User: The target is a Uma2 family endonuclease from a Chloroflexota bacterium, possibly just one domain.

Target sequence: MNFYRIMGLMGKGSLMLHERLYTPTEFLEFVQQPENAGRWFELVQGEIVEVPPPTILHTLIGTAFARFLGNFVTTHHLGYVTADGGAYMLGPGMIYVPDAAYISYERAPHVPEKYFLAAPDLAVEIVSPNDKPHEVQKKVANYLEAGTRLVWVVYPEEKAVYVWRKADEGQMLVKKVDLNGILEGDDVLPGFQLAVRDVFPE

Starting nanobody, numbered sequentially: QVQLVETGGGLVQAGGSLRLSCATSGFFFNILLAGWYRQAPGKERELVASISIDGAPKYADSVKGRFTISRDNAKNTISLEMNSLKPDDTAVYYCNIIVLGYGIFSNWGQGTQVTVSS

The structures and binding effects are all computed, not measured, and may be mistaken.

Evaluate p.Leu100Thr + p.Ser106Trp: better binder, worse binder, or equivalent?

Advisor: A far worse binder, by prediction. Both positions are in CDR3. Leu100 rests on the target's Gly85, while Ser106 sits against its Val31 and makes a backbone hydrogen bond with its Gly38. The mutant has no reliable pose. Tryptophan may be too bulky here, but the mutations' effects can't be separated.

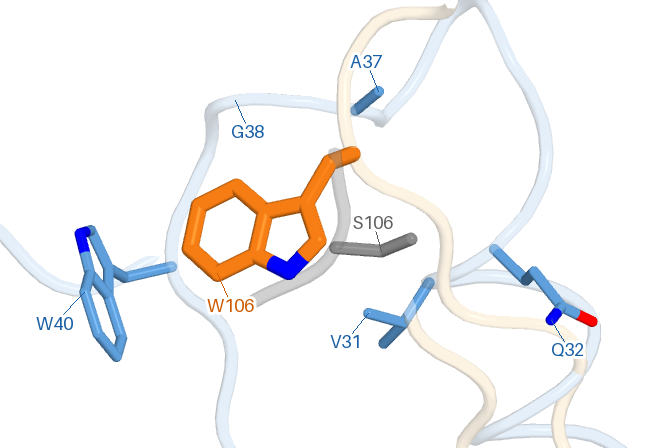
p.Ser106Trp overlaid on the earlier pose near target Val31, Gln32 and Gly38, with the old side chain gray, the new one orange and target residues blue. Only one of the repeated predictions is pictured each time, with dashes for its possible hydrogen bonds; some don't hold up in repeat predictions, and the text doesn't count them.

User: Does p.Lys58Asn + p.Tyr102Pro bind worse than the starting design?

Advisor: Yes, it is predicted to bind worse. Lys58 in CDR2 has no stable contact, but Tyr102 in CDR3 hydrogen-bonds to the target's Trp40 and lies against its Trp40, Val51, Pro52, Pro53 and Pro54. No dependable pose emerges. Losing that aromatic ring is the likelier cause.

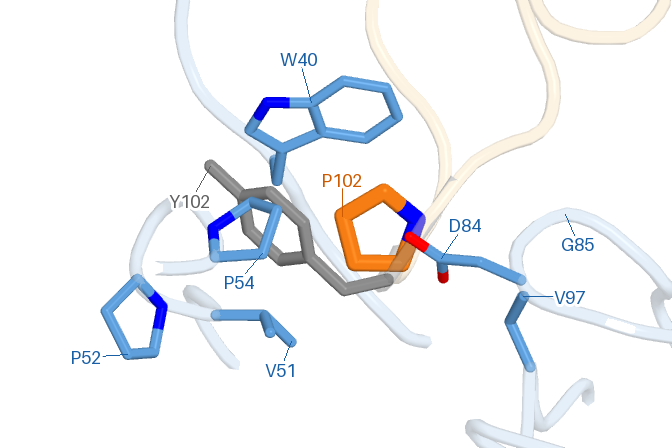
p.Tyr102Pro beside target Trp40, Val51, Pro52 and Pro54.

User: Any binding penalty from p.Ser106Ile?

Advisor: Yes, a large predicted penalty. This mutation alone leaves the model unable to place the nanobody confidently. Serine's spot against the target's Val31 and Gly38 seems unsuited to a branched, nonpolar side chain.

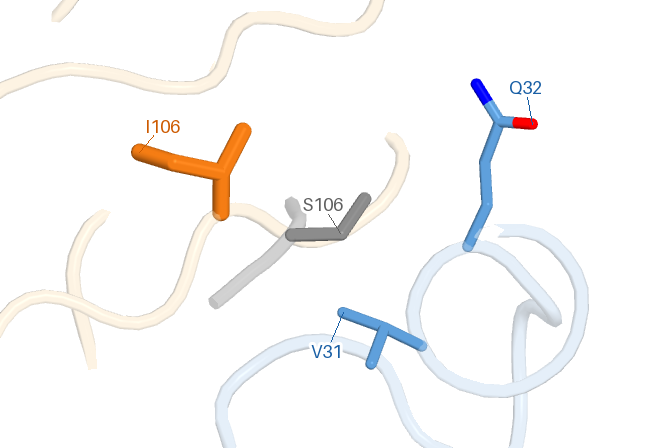
p.Ser106Ile overlaid on the earlier pose near target Val31 and Gln32.

User: Evaluate p.Ile53Leu + p.Gly103Gln: better, worse, or equivalent?

Advisor: Much worse, in the model. Ile53 in CDR2 touches the target's Glu113, and Gly103 in CDR3 skims its Trp40, Phe41, Glu42, Val51 and Val97. The mutant's pose is uncertain. Glutamine may crowd that spot, though leucine could contribute.

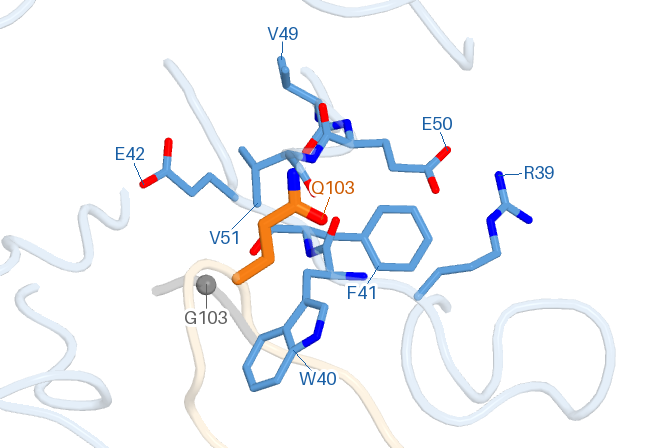
p.Gly103Gln overlaid on the earlier pose near target Trp40, Phe41, Glu42 and Val51.

User: Is the binder worse after p.Leu32Val + p.Phe105Gly?

Advisor: Yes, it is expected to bind far worse. Leu32 in CDR1 contacts the target's Leu28 and Lys114, and Phe105 in CDR3 covers its Gly38, Arg39 and Trp40. No convincing pose remains. Valine shortens the reach and glycine may loosen the loop, so either could be responsible.

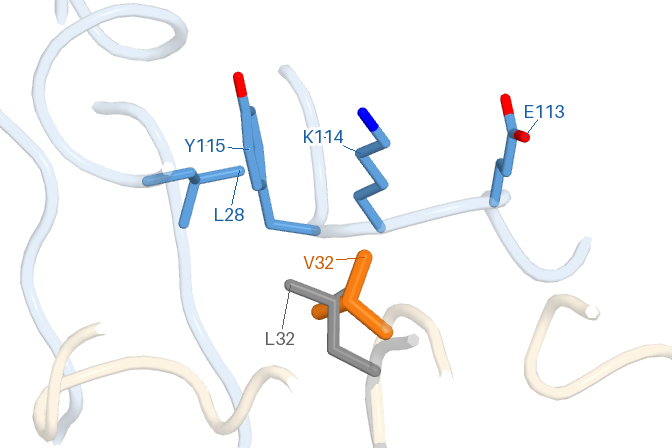
p.Leu32Val overlaid on the earlier pose near target Leu28 and Lys114.

User: Any penalty from p.Leu100Val?

Advisor: None; it's a predicted bonus, and this design becomes the current lead. Where leucine meets the target's Gly85, valine settles against its Ala87 and Val97. A compact hydrophobic side chain apparently fits these small nonpolar neighbors better.

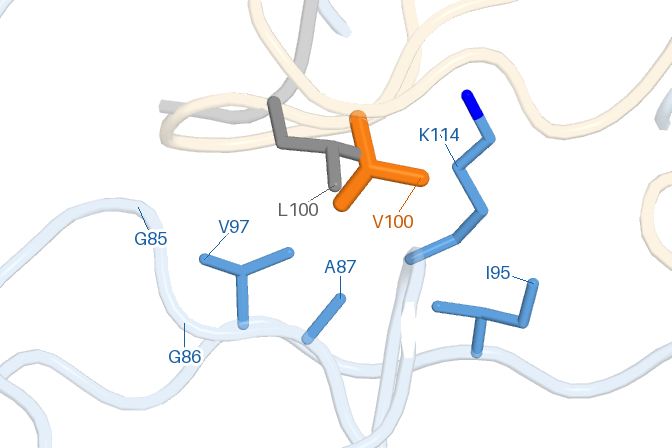
p.Leu100Val among target Gly85, Ala87 and Val97.

User: Evaluate p.Phe29Ile + p.Asn30His against the current lead.

Advisor: A worse binder, as computed. In CDR1, Phe29 leans on the target's Trp40, whereas isoleucine contacts its Gly85 instead. Binder position 30 only grazes Gly85 with either side chain. The lost aromatic contact is a plausible, unproven cause.

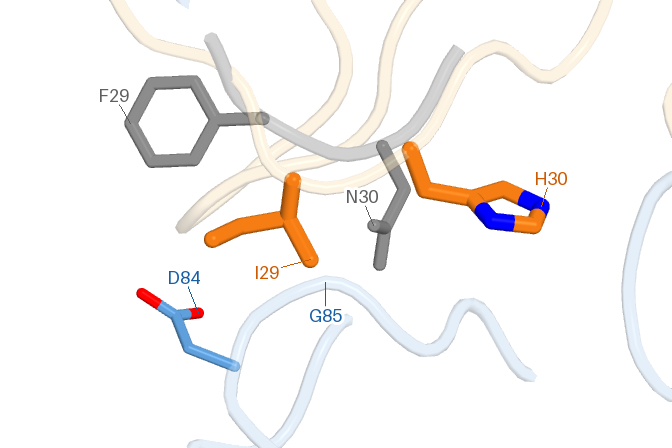
p.Phe29Ile + p.Asn30His near target Asp84 and Gly85, with the old binder overlaid on the new pose.

User: Does p.Ile104Thr + p.Phe105Val bind worse than the current lead?

Advisor: Yes, far worse by prediction. Ile104 in CDR3 nestles against the target's helical Phe27 and Val31 and forms a backbone hydrogen bond with its Phe41. Binder Phe105 covers target residues 38 to 40. The mutant can't be placed reliably. Polar threonine probably suits the hydrophobic patch poorly, although valine may also matter.

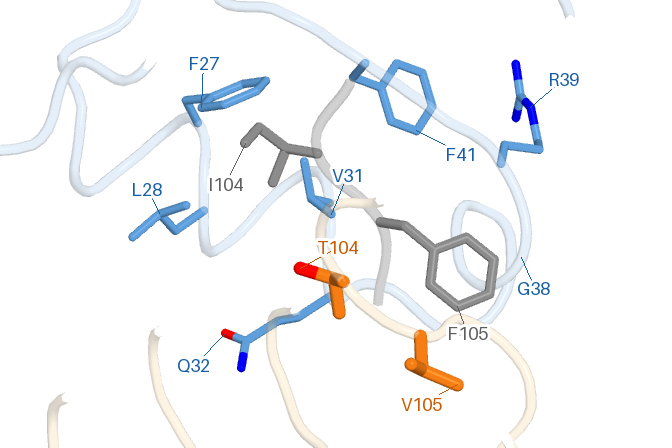
p.Ile104Thr + p.Phe105Val overlaid on the earlier pose near target Phe27, Val31, Arg39 and Phe41.

User: Any penalty from p.Phe105Ser?

Advisor: None predicted, and no bonus either, so the current lead stays. Serine gives up packing on the target's Gly38 and Arg39, but still touches Trp40 and hydrogen-bonds to the Arg39 backbone. Elsewhere, binder Phe29 gains contact with target Gly85, and binder Tyr102 loses its hydrogen bond to Trp40. The exchanges seem to balance, so the ring at 105 looks dispensable.

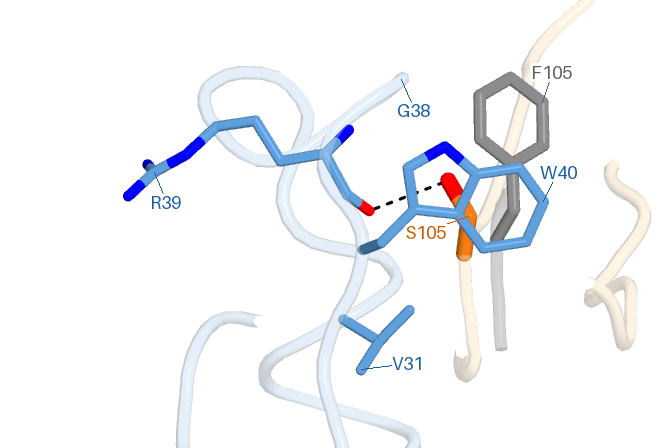
p.Phe105Ser beside target Gly38, Arg39 and Trp40.

User: Evaluate p.Leu32Ile + p.Tyr102Phe: better, worse, or equivalent?

Advisor: A better binder in the model, and both mutations join the current lead. Binder residue 32 shifts from the target's Leu28 to its Lys114. Phe102 lacks tyrosine's hydrogen bond but keeps the packing on target Trp40, Val51 and Pro52 to Pro54. That suggests the ring matters more than the hydroxyl, though neither mutation can be credited alone.

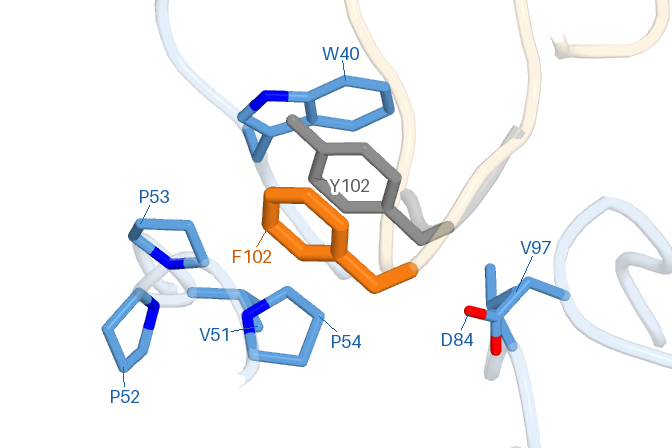
p.Tyr102Phe against target Trp40, Val51, Pro52, Pro53 and Pro54.

User: Is the binder worse after p.Ser106Ala?

Advisor: Yes, its predicted binding is far worse. In the current lead, Ser106 touches the target's Val31 and Gln32 and bonds backbone to backbone with Gly38. Alanine yields no trustworthy pose. Since smaller and larger replacements both fare badly, bulk can't be the whole explanation; serine's hydroxyl probably matters.

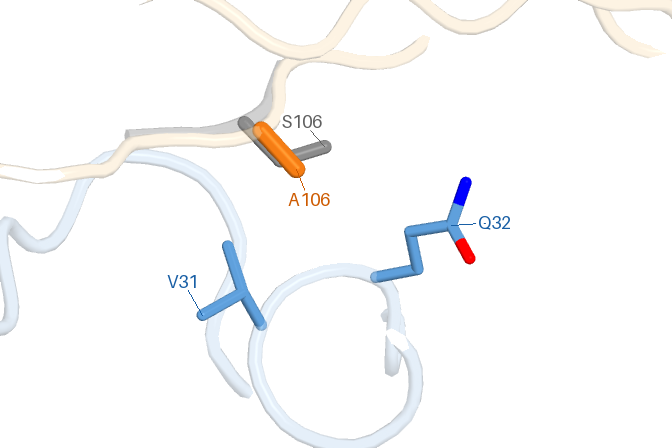
p.Ser106Ala beside target Val31 and Gln32.

User: Any penalty from p.Ser52Tyr?

Advisor: Yes, a computed penalty. Ser52 in CDR2 sits against the target's Glu113, while tyrosine finds no lasting contact. Binder Asp54 also loses its packing on Glu113, and binder Val99 its packing on target Trp40. The large ring may push the loops out of position.

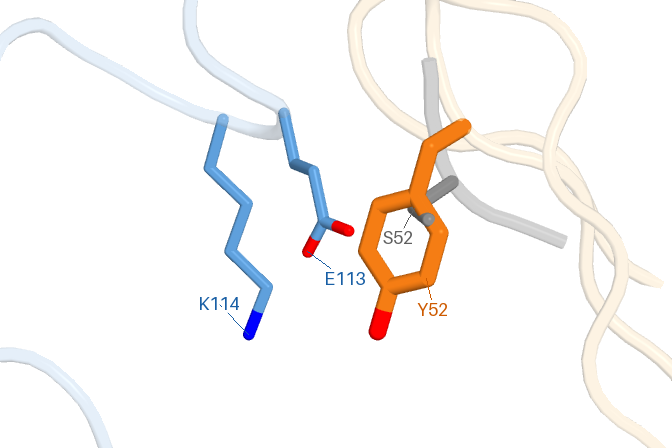
p.Ser52Tyr near target Glu113 and Lys114.

User: Evaluate p.Ile104Phe + p.Phe105Ser against the current lead.

Advisor: A better binder, by prediction, and both mutations carry forward. Phe104 keeps isoleucine's contacts with the target's Phe27, Val31 and Phe41 backbone, and also reaches its Leu28, Ala87, Ile95 and Val97. Ser105 again trades packing on target Gly38 for a hydrogen bond to the Arg39 backbone. Binder Ser106 gains a hydrogen bond to the target's Val31 backbone, while binder Val100 loses contact with target Gly86 and Ala87.

Because p.Phe105Ser alone is about neutral in an earlier lead, the gain probably comes from phenylalanine filling the hydrophobic pocket.

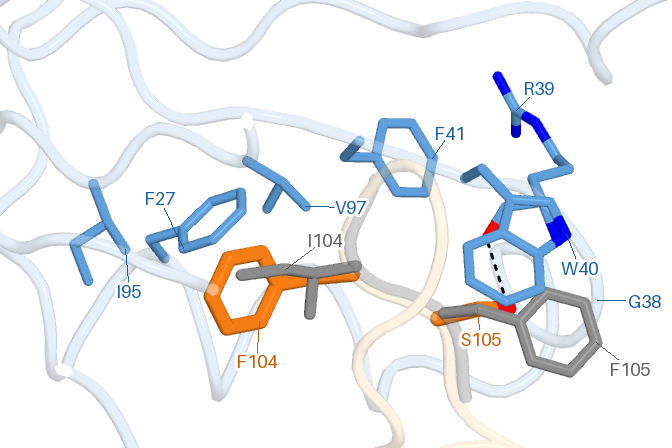
p.Ile104Phe + p.Phe105Ser among target Phe27, Arg39, Trp40, Ile95 and Val97.

User: Does p.Ile53Arg bind worse than the current lead?

Advisor: No, it is expected to bind better and becomes the current lead. Arginine lies against the target's Glu113, as isoleucine does, and binder Phe104 picks up target Tyr115. A positive charge plausibly suits the glutamate, especially with the binder's acidic Asp54 nearby, though no salt bridge is modelled.

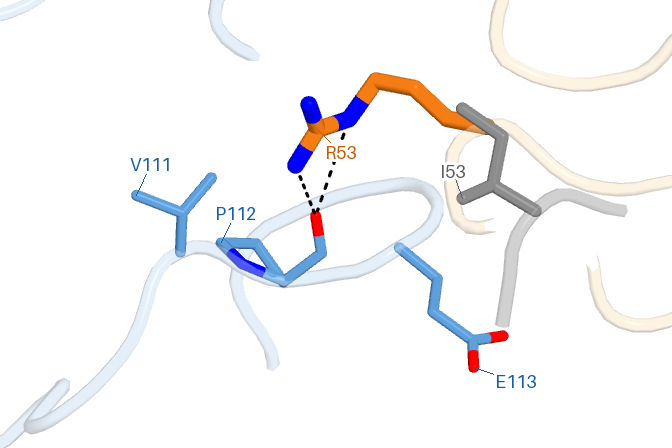
p.Ile53Arg beside target Val111, Pro112 and Glu113.

User: Any penalty from p.Ala56Thr?

Advisor: None, and no bonus either, in the prediction. Both side chains at this CDR2 position merely brush the target's Glu113, so the current lead keeps alanine.

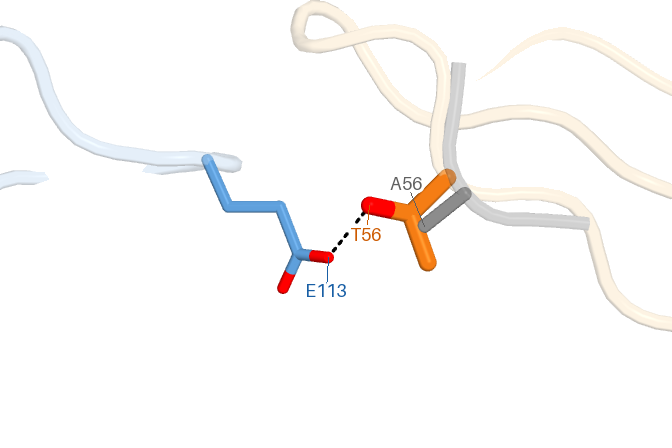
p.Ala56Thr near target Glu113.

User: Which design is best overall, and what does this target want?

Advisor: The best carries p.Leu32Ile + p.Ile53Arg + p.Leu100Val + p.Tyr102Phe + p.Ile104Phe + p.Phe105Ser. It has a confidently modelled interface and is predicted to bind far better than the starting design.

Its sequence: QVQLVETGGGLVQAGGSLRLSCATSGFFFNIILAGWYRQAPGKERELVASISRDGAPKYADSVKGRFTISRDNAKNTISLEMNSLKPDDTAVYYCNIIVVGFGFSSNWGQGTQVTVSS

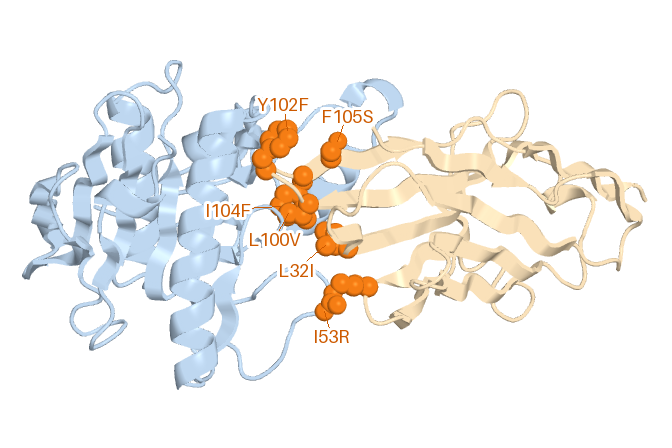
The whole final complex, with the target pale blue, the binder pale orange and the mutated side chains as orange spheres.

CDR3 carries most of the interface. The predictions favor a compact hydrophobic residue at binder position 100, an aromatic ring at 102 against the target's Trp40 and prolines, and phenylalanine at 104 in the pocket around its Phe27, Ile95 and Val97. Serine works at 105 and appears especially important at 106. Binder residues 101, 104 and 106 make backbone hydrogen bonds with target Gly85, Phe41 and Gly38, while binder Tyr37, Asn96 and Trp108, never varied, hydrogen-bond to target Gln32.

Outside CDR3, the predictions favor small Ser52 and positive Arg53 beside the target's Glu113. More tentatively, they support binder Phe29 against target Trp40 and binder Ile32 against target Lys114.

They argue against replacing the binder's Ser106 or putting a bulky ring at 52. Proline at 102, a larger residue at 103, threonine at 104, and glycine or valine at 105 are also suspect, though each appears only alongside another mutation.